Substitutions in a minibinder directed at alkylmercury lyase

An arginine, offering both a positive charge and a long stalk to pack against, stands out in a loop-rich site otherwise made largely of small, nonpolar and acidic residues. The site belongs to the target, alkylmercury lyase from Actinomycetes, and the binder is a helical protein of 91 residues. All structures here are predicted, and all outcomes are computed from their interfaces rather than measured.

Target sequence: MRIEILTIDGCPNGSAAERAVRHALSELGLETEPAVRVIRTPAEAAATAFAGSPTVLVDGVDAVPGSAPIQDLACRVYRTADGPSGHPSAEMLVPALRAALGS

Starting binder: GKVEEESLKLIEELKKKLKENASSRELHQILSGMELRSAWIEGLEFKDENDLFSLVRRVRRAIYHKKDIKKAEELLEKVEKKAKEKMKENQ

The two are predicted to dock like this:
């Protein structure tokens, strides 16, 4: 299982996304280390499933579907149970992590 | 309310930082804050290209994609006008 957190420089939400990922991994008893990757150009964004910063990928696939990939270096807004947020909640990440375990 | 006031403060900060040739990092931080607060004010997935979130994204594209600061400033005035309108509606 490979976990990547795609960010852009200057987006304030990368740390919060990393904390949400680590929280979801802990709830599942997983020891996987997420990798933070800074996207610096539209070409780098286009080479991934980047859908705005932060994007969390599990085995190269967006853990929180519903946003289209974008080439623009922009922040992403998530619909959480508590309203709009600049990062996914741990609860939003658990289904993708659980599915990856079942593979 | 408070989220609209915070949005207006960020708009003023962005106007200042554009004139100062602030770093890409600083501009991304301000734009990120504006995008999030726009979503709190009007919600996500508005169908109108002139909703707050869409306008802030157009400011971002004018800065980074088109490299057209004059256009960014014009769009930012529209963001400010709409934020003020929303503040009156949400009193």
């Amino acid at each position: 299982m490979r976990i990547e957190i795609l960010t852009i420089d200057g987006c304030p939400n990368g740390s919060a996304a990393e904390r949400a990922v680590r929280h979801a991994l802990s709830e599942l008893g997983l020891e996987t280390e997420p990798a933070v990757r800074v996207i610096r150009t539209p070409a780098e964004a286009a080479a991934t499933a980047f859908a705005g910063s932060p994007t969390v990928l599990v085995d190269g696939v967006d853990a929180v579907p519903g946003s289209a990939p974008i080439q623009d270096l922009a922040c992403r807004v998530y619909r959480t149970a508590d309203g709009p947020s600049g990062h996914p909640s741990a609860e939003m990440l658990v289904p993708a992590l659980r599915a990856a375990l079942g593979s | 309310g408070k989220v609209e006031e915070e949005s207006l403060k960020l708009i003023e900060e962005l106007k200042k930082k554009l004139k100062e040739n602030a770093s890409s990092r600083e501009l991304h931080q301000i734009l990120s804050g504006m995008e999030l607060r726009s979503a709190w004010i009007e919600g996500l997935e508005f169908k109108d290209e002139n909703d707050l979130f869409s306008l802030v994204r157009r400011v971002r594209r004018a800065i980074y994609h088109k490299k057209d600061i004059k256009k960014a400033e014009e769009l930012l005035e529209k963001v400010e006008k709409k934020a003020k309108e929303k503040m009156k509606e949400n009193q």

The binder's second helix meets the target from Arg25, beside target Asp9, to Trp40, beside target Pro84. The following loop meets the target's arginine, Arg79, and the third helix faces the target from Asp72 to Val77. Each trial alters the working design, meaning the best binder so far, and is compared with it. Only favorable trials are carried forward.

The first trial puts serine in place of Gln29 and valine in place of Phe53, and is computed to be about neutral. Gln29 rested on target Gly10, which serine only grazes, and valine gives up the ring's contact with target Val77. New contacts, including a hydrogen bond from binder Glu35 to the backbone of target Cys75, may offset the losses. Neither substitution is kept.

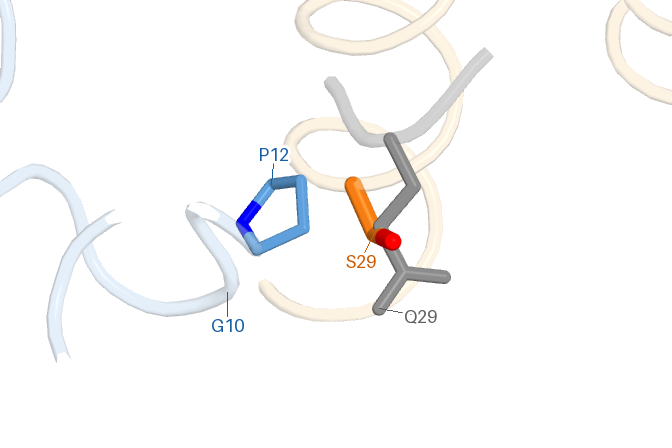
Serine in place of Gln29 near target Gly10 and Pro12, with the old side chain gray, the new one orange and the target residues blue. Throughout, dashed lines are the polar contacts of just the one model drawn; the text counts only contacts that most of the models share.

Valine in place of Gln29 with tryptophan in place of Glu45 is computed to be strongly unfavorable. Glu45 formed a salt bridge with target Arg79, which an uncharged ring cannot reproduce. The variant has no reliable pose, so this explanation is an inference from the old contacts.

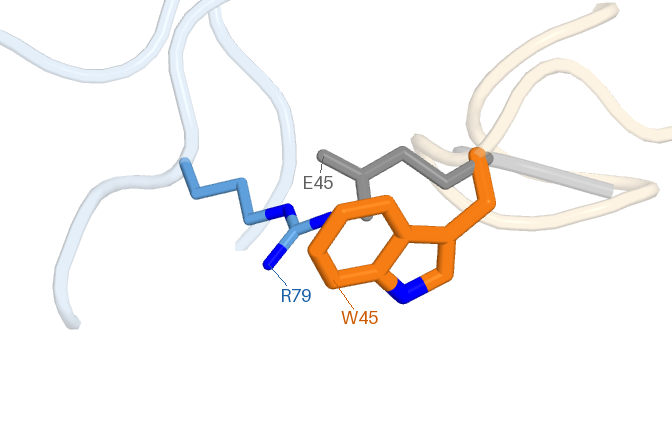
Tryptophan in place of Glu45, beside target Arg79.

With leucine in place of Arg25 and valine in place of Arg60, the computed outcome is unfavorable. Arg25 paired with target Asp9, and Arg60 hydrogen-bonded to the backbone of target Leu73. Hydrocarbon side chains can do neither, but the binder's placement is uncertain and these losses need not be the cause.

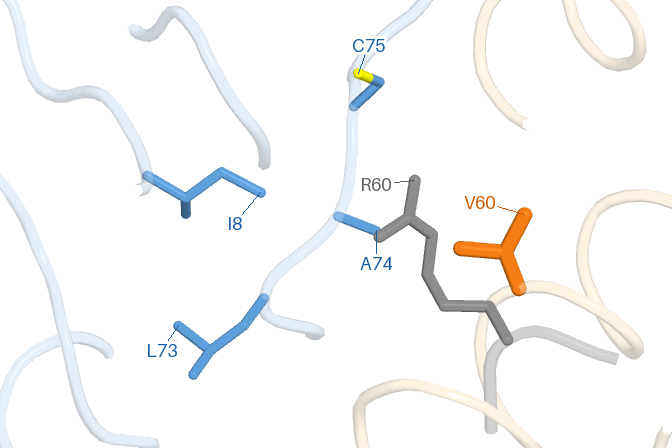
Valine in place of Arg60, with target Ile8, Leu73, Ala74 and Cys75.

Arginine in place of Glu35 and lysine in place of Glu45 are together computed to be highly unfavorable. Glu35 only brushed the target, whereas Glu45 complemented the charge of target Arg79. Lysine may be repelled there, although no dependable structure emerges to show it.

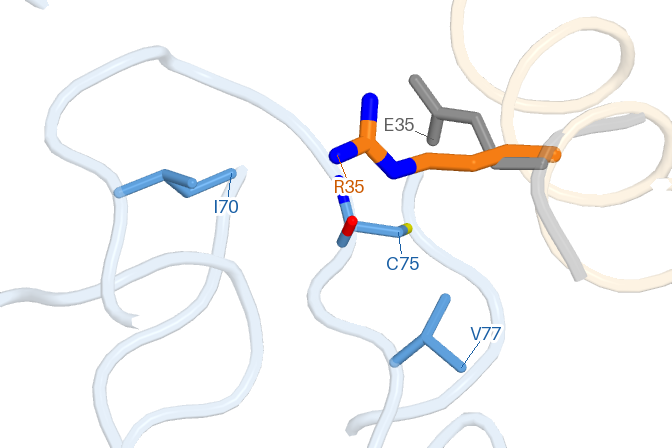
Arginine in place of Glu35, near target Ile70, Cys75 and Val77.

The next trial combines valine in place of Trp40, tryptophan in place of Leu44 and methionine in place of Arg60, and is computed to be very unfavorable. Trp40 covered target Gly83 and Pro84 and hydrogen-bonded to the latter's backbone, while Leu44 lay against target Val77 and Arg79. The new contacts are unresolved. Shrinking one side chain and enlarging the other may spoil the fit, and methionine lacks Arg60's hydrogen-bonding group.

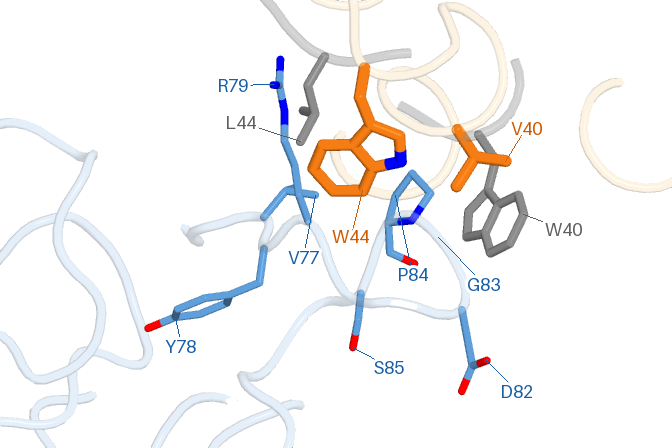
Tryptophan in place of Leu44 and valine in place of Trp40, overlaid on the earlier pose near target Val77, Arg79 and Pro84.

Leucine in place of Ala39, paired with glutamine in place of Glu45, is computed to be strongly unfavorable. The methyl group of Ala39 sat against target Pro84, where leucine may lack room. Glutamine keeps glutamate's shape but drops the charge that faced target Arg79. Without a settled pose, both explanations stay open.

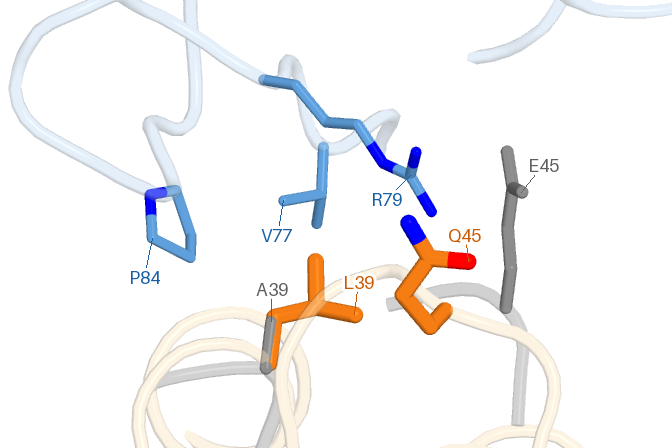
Leucine in place of Ala39 and glutamine in place of Glu45, set on the earlier pose beside target Val77, Arg79 and Pro84.

For histidine in place of Ser32 and threonine in place of Leu36, the computed effect is large and unfavorable. Ser32 fitted against target Pro12 and Cys75, and Leu36 against target Pro84 and Ser85. The variant cannot be placed reliably, but a ring could crowd the first spot and a shorter, polar side chain could underfill the second.

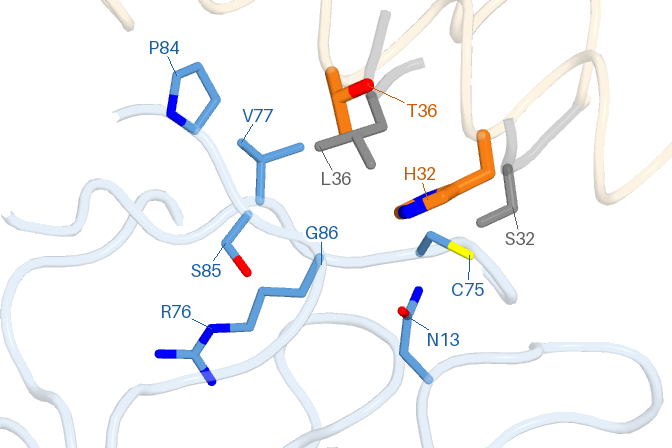
Histidine in place of Ser32 and threonine in place of Leu36, with target Cys75, Pro84 and Ser85.

Methionine in place of Gln29 with lysine in place of Leu44 is computed to be unfavorable. The original residues touched target Gly10 and the target's Val77 and Arg79, respectively. Lysine would bring a positive charge toward that arginine, a plausible penalty, though the new arrangement is unclear.

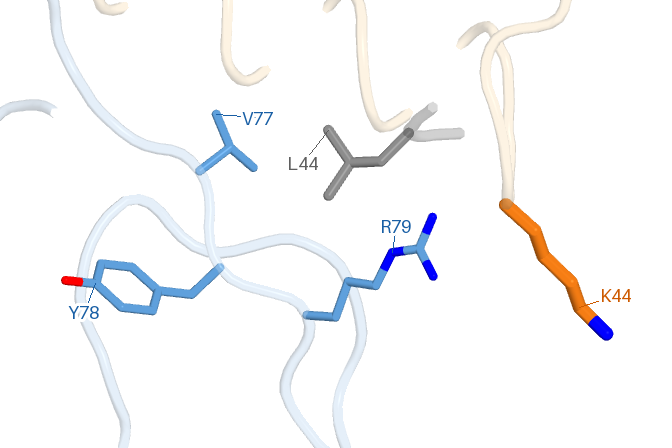
Lysine in place of Leu44, superimposed on the earlier pose with target Val77, Tyr78 and Arg79.

A trial with valine in place of Leu36, methionine in place of Ala39 and tyrosine in place of Phe53 is computed to be highly unfavorable. The old side chains lined target Pro84, Ser85 and Val77. Their replacements remain largely hydrophobic yet yield no trustworthy pose, suggesting that shape matters on this surface.

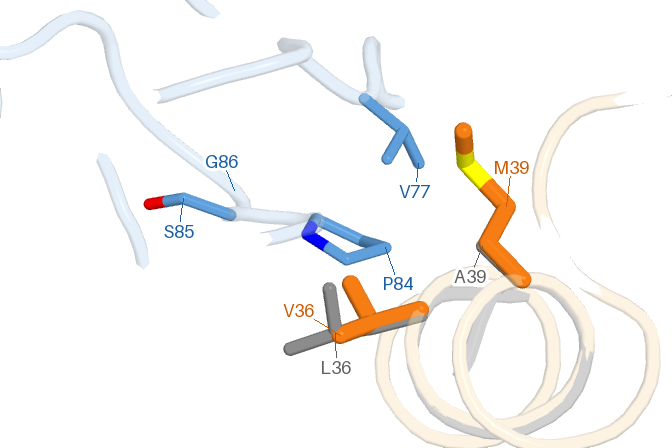
Valine in place of Leu36 and methionine in place of Ala39, laid on the earlier pose by target Val77, Pro84 and Ser85.

Glutamine in place of His28, aspartate in place of Trp40 and phenylalanine in place of Leu44 give an unfavorable computed result. His28 spanned target Ile8, Gly10 and Leu73, and Trp40 presented a broad face to target Pro84. Removing both rings probably costs packing, but the new contacts cannot be established.

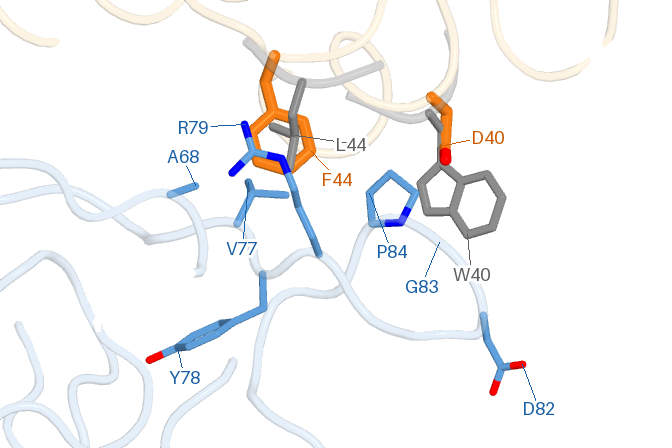
Phenylalanine in place of Leu44 and aspartate in place of Trp40, near target Val77, Arg79, Asp82 and Pro84.

Leucine in place of Arg60 with tyrosine in place of Arg61 is computed to be strongly unfavorable. Arg60 reached the backbone of target Leu73, and Arg61 formed a salt bridge with target Asp72. Leaving that aspartate without its partner may be costly, though no firm pose supports the idea.

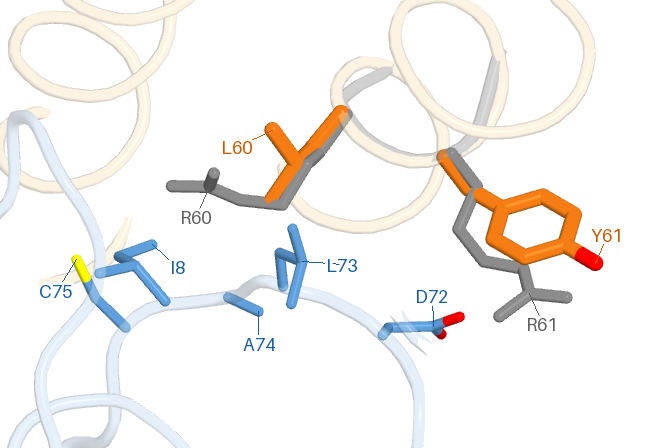
Tyrosine in place of Arg61 and leucine in place of Arg60, overlaid on the earlier pose beside target Asp72, Leu73 and Ala74.

The combination of proline in place of Arg25, asparagine in place of Trp40 and phenylalanine in place of Leu44 is computed to be unfavorable. Proline may disturb the binder's helix beside target Asp9, and asparagine offers target Pro84 little surface. Either could contribute, with the pose left in doubt. The starting binder is still the working design.

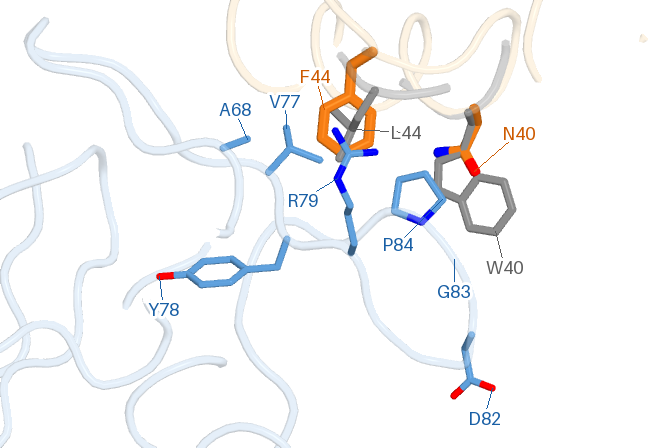
Phenylalanine in place of Leu44 and asparagine in place of Trp40, with target Val77, Arg79, Gly83 and Pro84.

Glutamate in place of Arg25, methionine in place of Leu44 and valine in place of Arg60 are together computed to be favorable. Methionine keeps leucine's packing on target Val77 and Arg79 and its backbone hydrogen bond to the arginine, and also reaches target Pro84. Glutamate, however, trades a salt bridge for a like charge near target Asp9, and valine loses the bond to target Leu73 and only skims target Ala74. The flexible methionine may outweigh these costs, but the contacts explain the gain poorly. All three substitutions enter the working design.

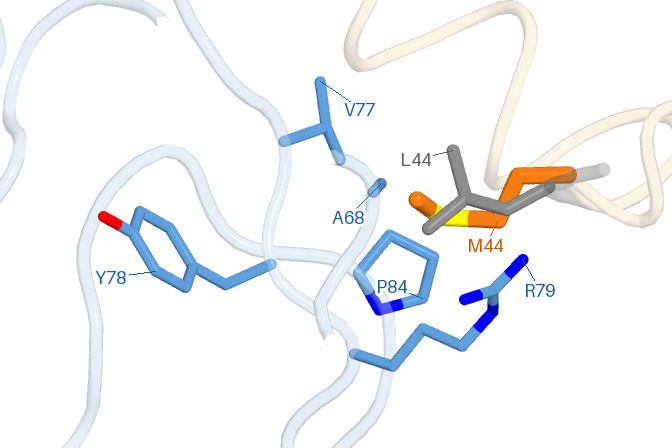
Methionine in place of Leu44, among target Ala68, Val77, Arg79 and Pro84.

With glutamine in place of Ala39 and tryptophan in place of Met44, the result is computed to be very unfavorable. Both old side chains touched target Pro84, and both replacements are bulkier. Crowding is a reasonable guess, although the variant's position is undetermined.

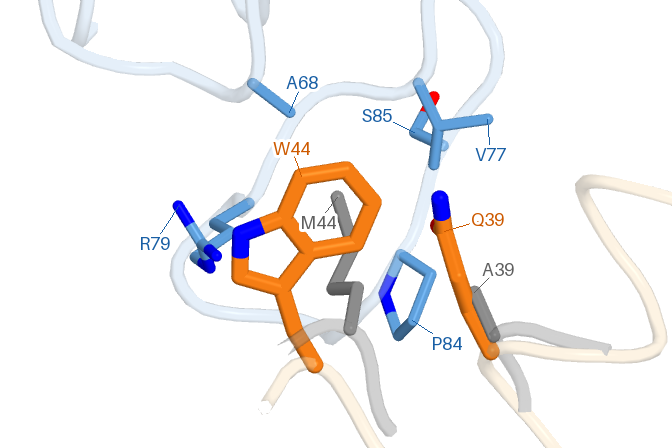
Tryptophan in place of Met44 and glutamine in place of Ala39, set on the earlier pose near target Val77, Arg79 and Pro84.

Histidine in place of Glu25 and valine in place of Ala39 are computed to be highly unfavorable as a pair. Histidine removes the like charge near target Asp9, so suspicion falls on the branched valine beside target Pro84. No reliable pose is available to separate their effects.

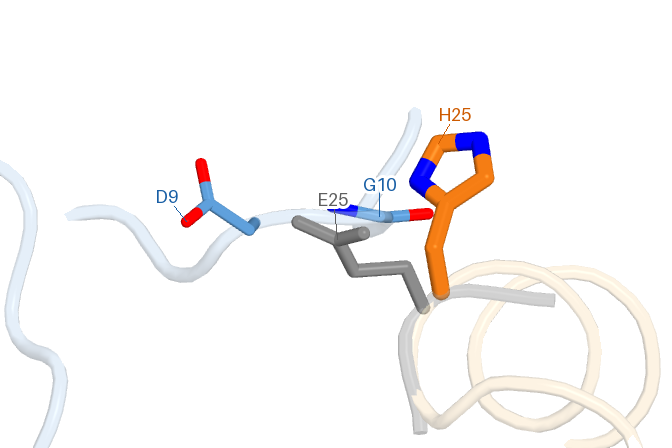
Histidine in place of Glu25, superimposed on the earlier pose by target Asp9 and Gly10.

Arginine in place of Gln29 with alanine in place of Ser32 is computed to be favorable. Gln29 hardly met target Gly10 in the working design, whereas Arg29 hydrogen-bonds to it, backbone to backbone. Alanine retains serine's contacts with target Pro12 and Cys75, and may better suit both the helix and these nonpolar neighbors. Binder Arg57 also regains a hydrogen bond to the backbone of target Cys75, and Val60 settles on target Ala74. Both substitutions are kept.

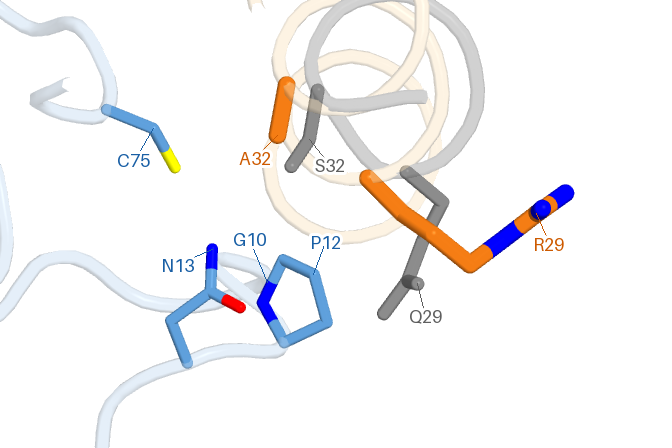
Alanine in place of Ser32 and arginine in place of Gln29, with target Gly10, Pro12, Asn13 and Cys75.

A trial with glutamate in place of Tyr64 and methionine in place of His65 is computed to be strongly unfavorable. In the third helix, Tyr64 lay on target Leu73, while His65 touched target Pro42 and Asp72 and hydrogen-bonded to the backbone of target Leu73. The new pose is uncertain, but losing that bond or adding an acid near target Asp72 could be responsible.

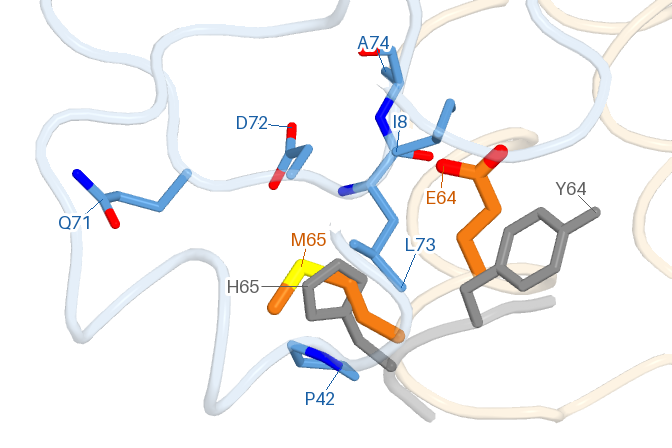
Methionine in place of His65 and glutamate in place of Tyr64, laid on the earlier pose near target Pro42, Asp72 and Leu73.

Methionine in place of Glu35 with phenylalanine in place of Tyr64 is computed to be strongly favorable. Methionine gives up glutamate's hydrogen bond to the backbone of target Cys75 and lightly touches target Ile70, Ala74, Cys75 and Val77, while phenylalanine only grazes target Pro42 and Leu73. Binder His65 gains packing on target Leu73 and the Met44 backbone re-forms its bond to target Arg79, but Glu45 loses its salt bridge and Arg57 its hold on target Ala74 and Cys75. These contacts do not account for so large a gain, which may come from removing polar groups from a nonpolar surface. Both substitutions are kept.

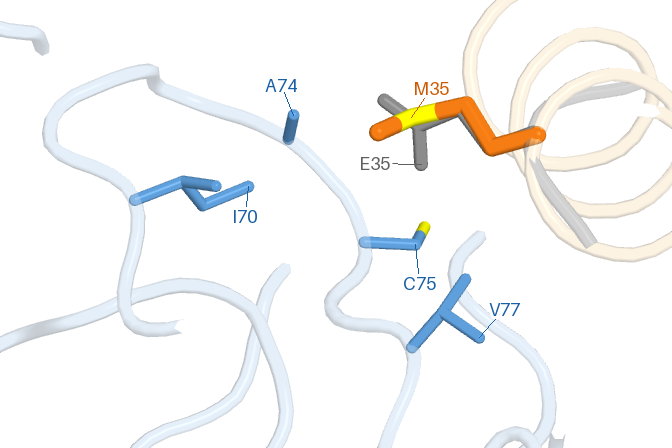
Methionine in place of Glu35, near target Ile70, Ala74, Cys75 and Val77.

This variant is the best overall, carrying Glu25, Arg29, Ala32, Met35, Met44, Val60 and Phe64. It is computed to be far more favorable than the starting binder, and its interface is predicted with confidence.

Final binder: GKVEEESLKLIEELKKKLKENASSEELHRILAGMMLRSAWIEGMEFKDENDLFSLVRRVVRAIFHKKDIKKAEELLEKVEKKAKEKMKENQ

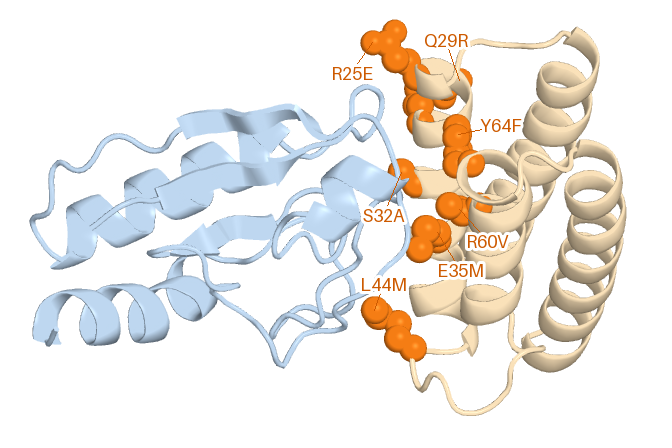
The final complex, with the target pale blue, the binder pale orange and the side chains that differ from the start as orange spheres.

The predictions favor a binder that covers target Val77 and Pro84 with well-fitted hydrophobic side chains: Leu36, a small Ala39, a broad Trp40, a flexible Met44 and Phe53. Nearby, they favor a small residue at binder position 32 and nonpolar ones at 35 and 64. Around this core, binder His28 and Arg29 meet target Gly10, Arg57 and Arg61 pair with target Asp72, and His65 bonds to the backbone of target Leu73.

The predictions argue against enlarging binder position 32 or 39, shrinking 36 or 40, or placing a ring or lysine at 44. Every trial replacing Glu45 is also unfavorable, although the final design lacks its salt bridge to target Arg79. Because all substitutions come in combination, each preference is an inference.